The surface that the binder covers on the Arcanobacterium ribonuclease P protein component is a stretch of beta sheet bordered by helices and loops, where nonpolar side chains lie among several arginines.

The target's sequence is: MLPAANRMRKSGEFSQVFRHGKRSGNQFLVVHTLCDGQVNEAGLDEVGFVVDKKIGFVVGKAVGNSVVRHRVTRKLRHILRNYVDDLECDALVIRALSPAAGADFHTLEKALVREFRRLNILQESR

The starting design, a 64-residue helical minibinder, is: SEAEKQRLALSDADFLIDVFREQGFSRSAAERELEDWAEMTRRILGSERAVELFTERAEAYLNQ

A model of the two together, with the target as the first chain:
Amino acid sequence: MLPAANRMRKSGEFSQVFRHGKRSGNQFLVVHTLCDGQVNEAGLDEVGFVVDKKIGFVVGKAVGNSVVRHRVTRKLRHILRNYVDDLECDALVIRALSPAAGADFHTLEKALVREFRRLNILQESR
Amino acid sequence: SEAEKQRLALSDADFLIDVFREQGFSRSAAERELEDWAEMTRRILGSERAVELFTERAEAYLNQ
């Protein structure tokens, strides 16, 4: 599961990403990303300490009923746990599209990585 | 500003429409997604006019 420190909870954070961020999508999902973010206003040290990346999920009615939506959200959170340290962004919002309801874990992971690369936010070498 | 909200709403509609065309969404699948995005547009932007513009663009696409 994605650590609690990396979970986006504030509606204002979602709003900033949607208003000012970049986006890219495929049949399963749309990724919104914000770099150089207004998301970092909460009285945190500007030296880069303590500021955790925030990752939010939007899984709407087009995906299914509440059971289906929670299942999709859990898959996405689990996938993002493995990538959070490799993402070069301040905030990220994943919006699931209806085909995500039938997609397995591996399919969703590939879909996410494709969009991370298209947005040039995935750290790929060390 | 209200003009920025309207521009963003239309940009979102056009972005989604491009995704639907590229990925081959059915009319009913696209309609469901556009309804969800319209609801989020209202919540995020708080502009009824922006939602009207989004909806007009969405309906134009769906009725092609």

No experiment stands behind the structures or binding outcomes described here; all are computed predictions. Each step alters the best design so far, called the incumbent, and its changes carry forward only if the variant takes that place.

Bearing the E33D substitution in helix 2, the binder is predicted to bind far more strongly. Like glutamate, aspartate touches target L97 and hydrogen-bonds to the backbone and side chain of S98, but it also rests against S98, while binder I44 gains target F14. The shorter side chain may hold the same bonds with less flexibility to surrender. This variant becomes the incumbent.

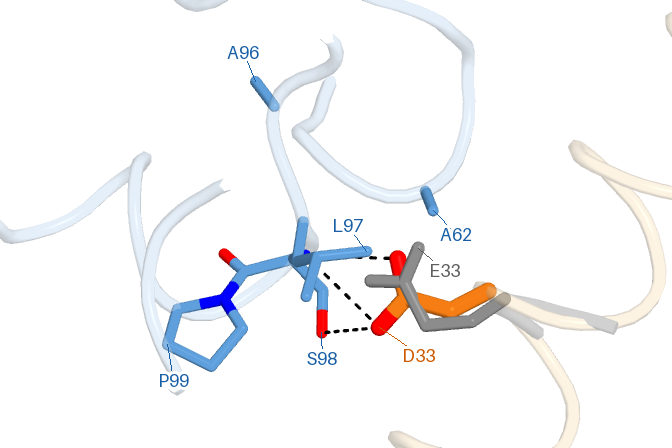
E33D, with the old side chain gray, the new one orange, and target residues including L97, S98 and P99 blue. The close-ups each come from a single predicted structure, whose polar contacts are dashed; the discussion ignores those that don't recur across predictions.

Once F25S is made, the binder is expected to grip far more loosely than the incumbent. Phenylalanine, in the loop after helix 1, lies against target Q27, L97 and P99. Serine keeps no lasting contact, probably leaving that patch uncovered.

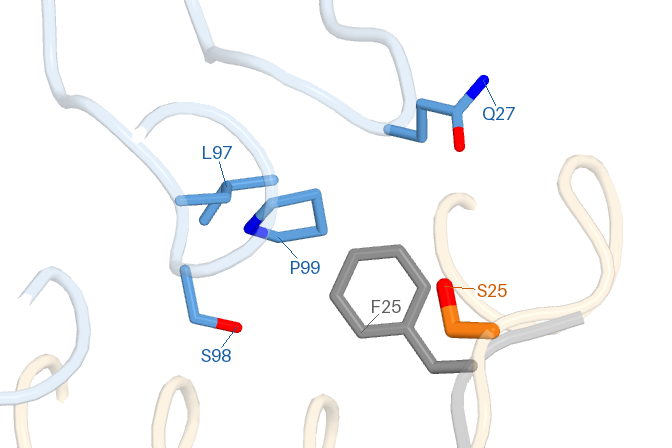
F25S beside target Q27, L97 and P99.

With V19I and Q23N in helix 1 and R32A in helix 2, the modelled interaction is severely undermined. In the incumbent, V19 grazes target N26 and L97, Q23 meets target Q27, and R32 leans on target A62. The variant cannot be placed reliably, and no single change can be blamed.

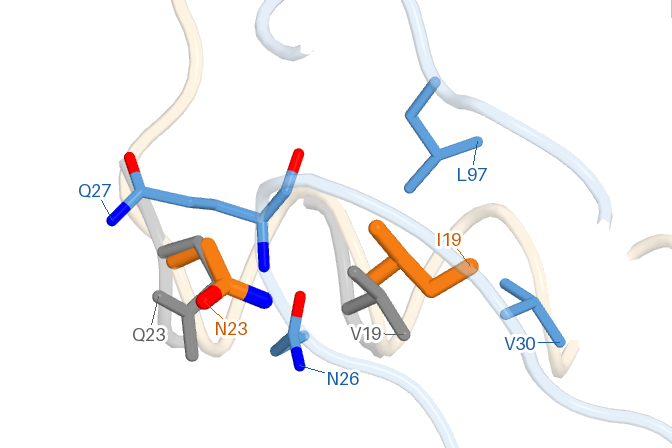
V19I and Q23N, laid onto the earlier design's pose, near target N26, Q27 and L97.

For the variant combining D12Y, D33M and W37Y, we would expect much weaker binding. Its position on the target is uncertain. The changes plausibly disturb three things together: the salt bridge from D12 in helix 1 to target R23, the hydrogen bonds from D33 to target S98, and the fit of W37 in helix 2 against target V30, R95 and L97.

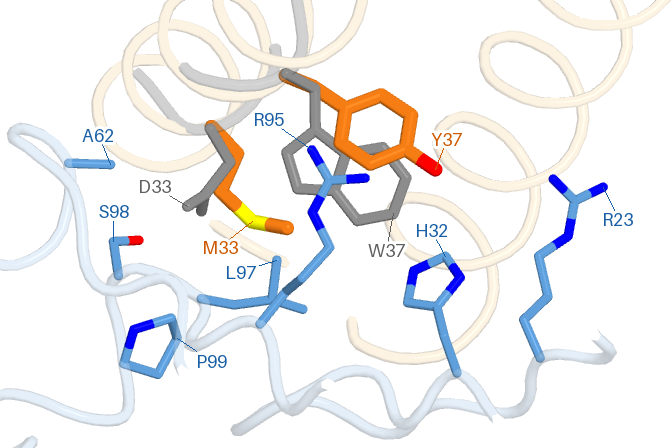
D33M and W37Y, laid onto the earlier design's pose, near target R95, L97 and S98.

On the next prediction, D36V in helix 2 would make binding far weaker. Aspartate sits against target G60, K61 and A62, hydrogen-bonding to the backbone of the latter two. Valine's side chain cannot form such bonds, which may be why no dependable bound arrangement emerges.

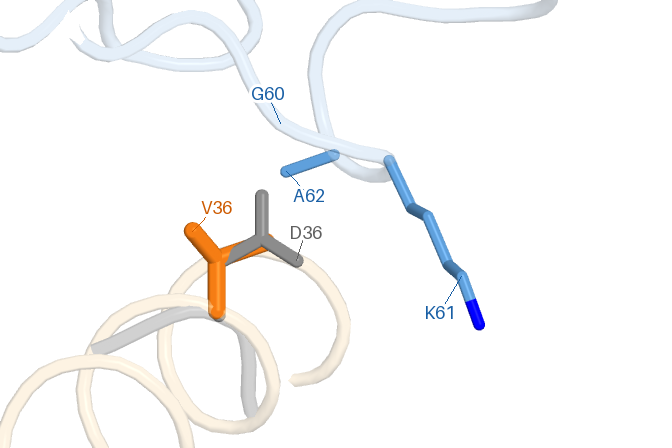
D36V, laid onto the earlier design's pose, at target G60, K61 and A62.

Bearing Q23Y, the binder is predicted to bind much less strongly. Glutamine rests against target Q27, and a bulky ring may fit poorly there, though without a trustworthy model of the complex this is conjecture.

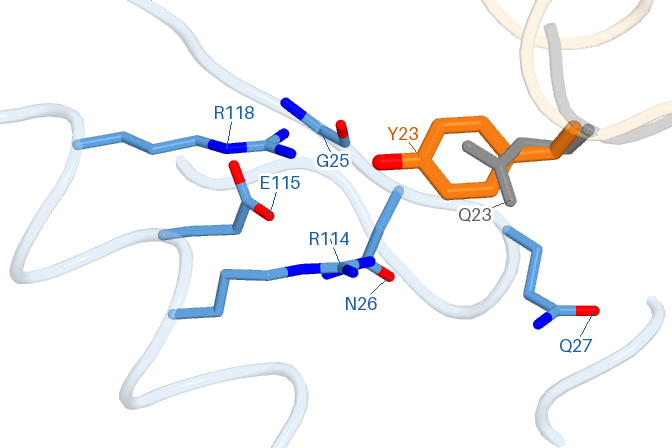
Q23Y, laid onto the earlier design's pose, near target G25, N26 and Q27.

Once L8I, W37F and T41I are made, the computed grip is far looser than the incumbent's. Binder position 8, in helix 1, still touches target R19, and position 41, in helix 2, still has no steady partner. F37 keeps target R95 but loses V30 and L97. Binder M40 also loses target R95, and I44 its backbone hydrogen bond to target R19. The smaller ring is a likely culprit, but it is not tested alone.

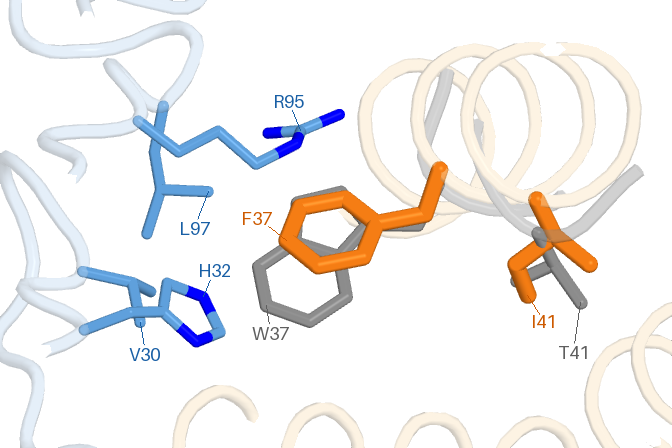
W37F and T41I with target V30, H32, R95 and L97.

With F15W in helix 1, the predicted interaction is badly undermined. Tryptophan keeps phenylalanine's contacts with target R23, S24 and V30 and adds G25, so the contacts do not explain the loss.

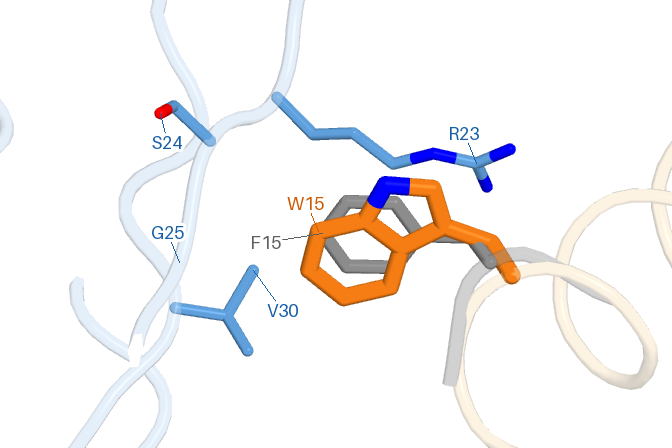
F15W against target R23, S24, G25 and V30.

For the M40E variant, we would expect binding far weaker than the incumbent's. From helix 2, methionine reaches target F18, V58 and R95, whereas glutamate retains only V58. A charge is probably costly on this largely nonpolar patch, and a new salt bridge from binder E4 to target R19 does not compensate.

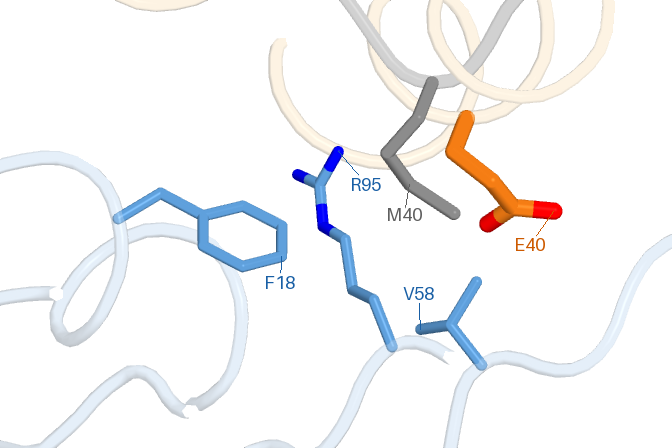
M40E among target F18, V58 and R95.

By prediction, D12W would make binding much weaker, and the variant has no reliable placement. Tryptophan cannot replace aspartate's salt bridge to target R23. Lost charge, added bulk or both could be responsible, as they could in the step containing D12Y.

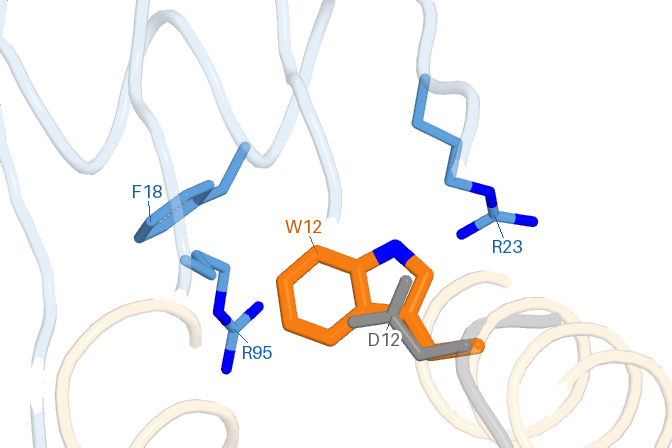
D12W, laid onto the earlier design's pose, near target F18, R23 and R95.

Bearing F25A, the binder is computed to bind far less strongly. Alanine, like serine, gives up target Q27, L97 and P99, although binder L16 now reaches L97. With polar and nonpolar replacements faring alike, the missing ring seems to be the cause.

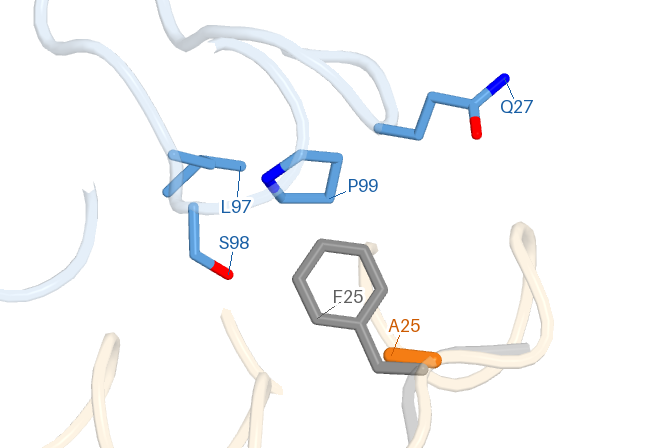
F25A beside target Q27, L97 and P99.

Once V19I, Q23N and A58G are made, the binder is expected to grip more tightly than the incumbent. Where valine only brushes the target, I19 settles against its G25 and L97. N23 keeps the contact with target Q27, and position 58 in helix 3 has no steady contact before or after. Binder F25 loses target L97, and I44 loses target F14. Fuller packing by isoleucine may explain the gain, but no change is isolated. All three pass into the new incumbent, and suspicion for the earlier loss with V19I and Q23N falls on R32A.

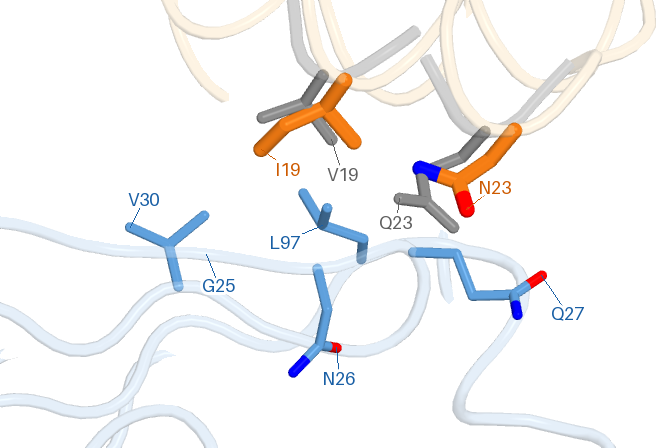
V19I and Q23N with target G25, Q27 and L97.

With A29L, I44V and L45Y, all in helix 2, the modelled interaction is roughly preserved. Binder position 29 still only skims the target, V44 keeps isoleucine's contacts with target S15, F18 and R19, and Y45 rests on R19 as leucine does. The incumbent stays.

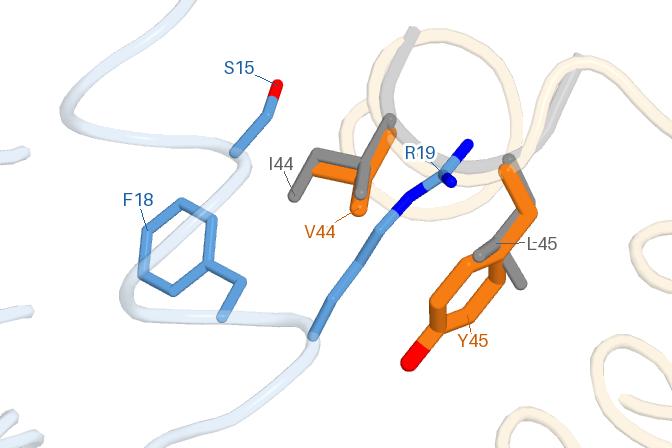
I44V and L45Y against target S15, F18 and R19.

For the variant with S11D, F25N and I44F, we would expect far weaker binding. In helix 1, D11 keeps the backbone hydrogen bond to target R23 but loses serine's other bond to it. N25 gives up target Q27 and scarcely reaches P99, while F44 shifts from target R19 toward F14. Binder D36 and M40 lose contacts too, so the damage cannot be apportioned.

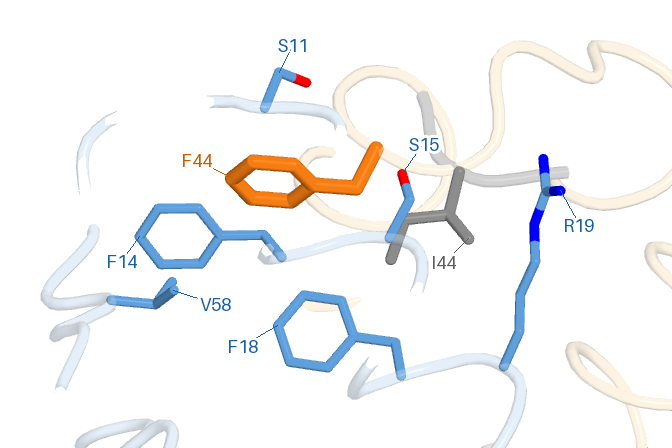
I44F near target F14, S15, F18 and R19.

Together, F15H, N23Q and F25D are predicted to make binding much weaker, with no convincing placement on the target. Glutamine at binder position 23 served earlier incumbents, so the likelier cause is the exchange of two phenylalanines, which cover target V30 and P99 among others, for polar residues.

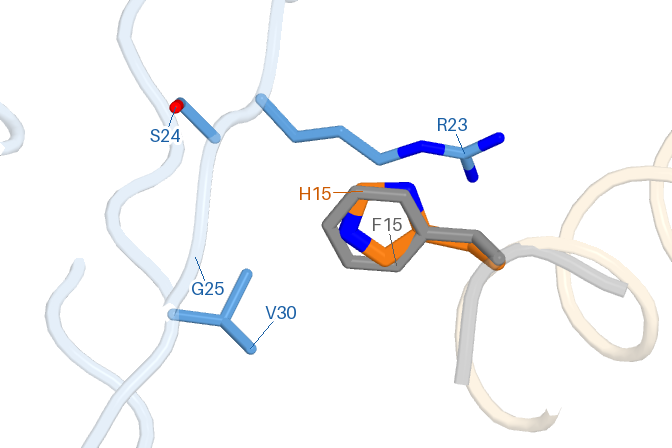
F15H, laid onto the earlier design's pose, near target R23, S24 and V30.

Bearing D36T, the binder is predicted to bind far less strongly. Threonine still touches target G60 and bonds to the A62 backbone, but loses the bond to K61 and the packing against A62. Binder W37 also parts from target L97. Taken with valine, this suggests that the site favors a carboxylate able to engage both backbone groups.

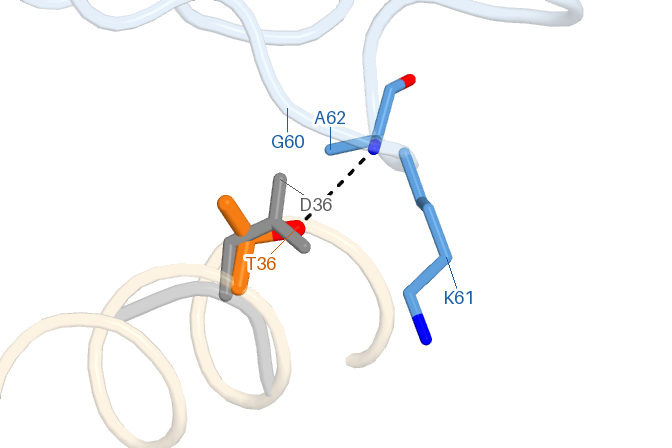
D36T at target G60, K61 and A62.

Once D33I is made, the modelled grip is far looser than the incumbent's. Isoleucine touches target L97 but forfeits the hydrogen bonds to S98, and binder I19 and W37 lose L97. Those bonds, available to both aspartate and glutamate, probably help seat the surrounding packing.

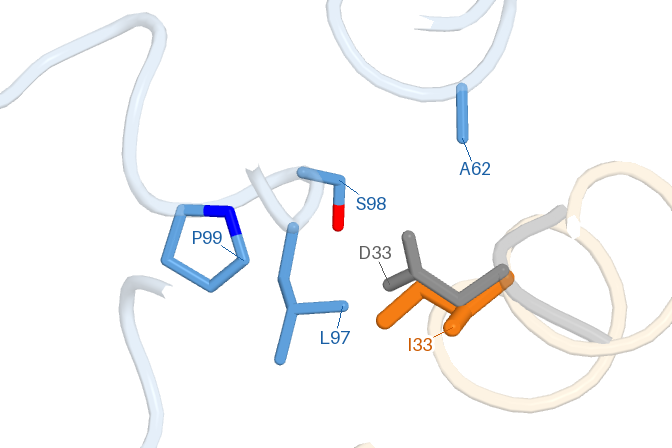
D33I beside target L97, S98 and P99.

The best design overall carries V19I, Q23N, E33D and A58G. It has a confidently modelled interface and is predicted to bind far more strongly than the start. Its sequence is: SEAEKQRLALSDADFLIDIFRENGFSRSAAERDLEDWAEMTRRILGSERAVELFTERGEAYLNQ

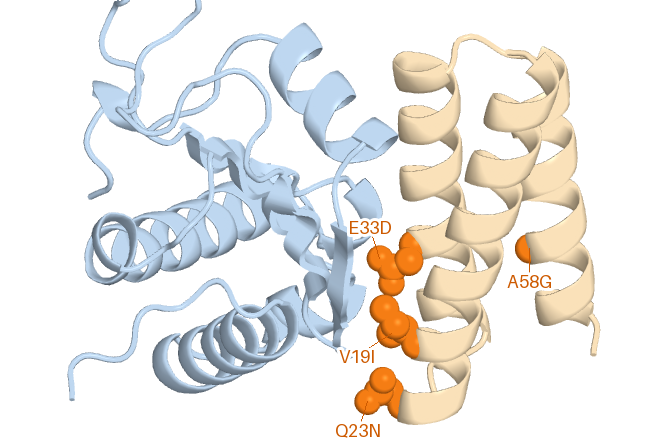
The final complex, with the target pale blue, the binder pale orange, and side chains that differ from the start as orange spheres.

The predictions favor a binder with acidic anchors: D12 for target R23, D36 for the backbone of target K61 and A62, and aspartate in preference to glutamate at position 33 for target S98. Around these they favor fitted nonpolar side chains: F15 over target R23, S24 and V30, F25 on target Q27 and P99, and M40 on target F18 and V58. Support for binder S11, I19, R32 and W37 is less direct, coming from contacts and combined changes.

Binder position 23 accommodates an amide side chain, and valine at 44 with tyrosine at 45 appears tolerated. The predictions discourage shrinking F25, charging M40, placing larger rings at 15 or 23, and trading any of the acidic anchors for a neutral side chain.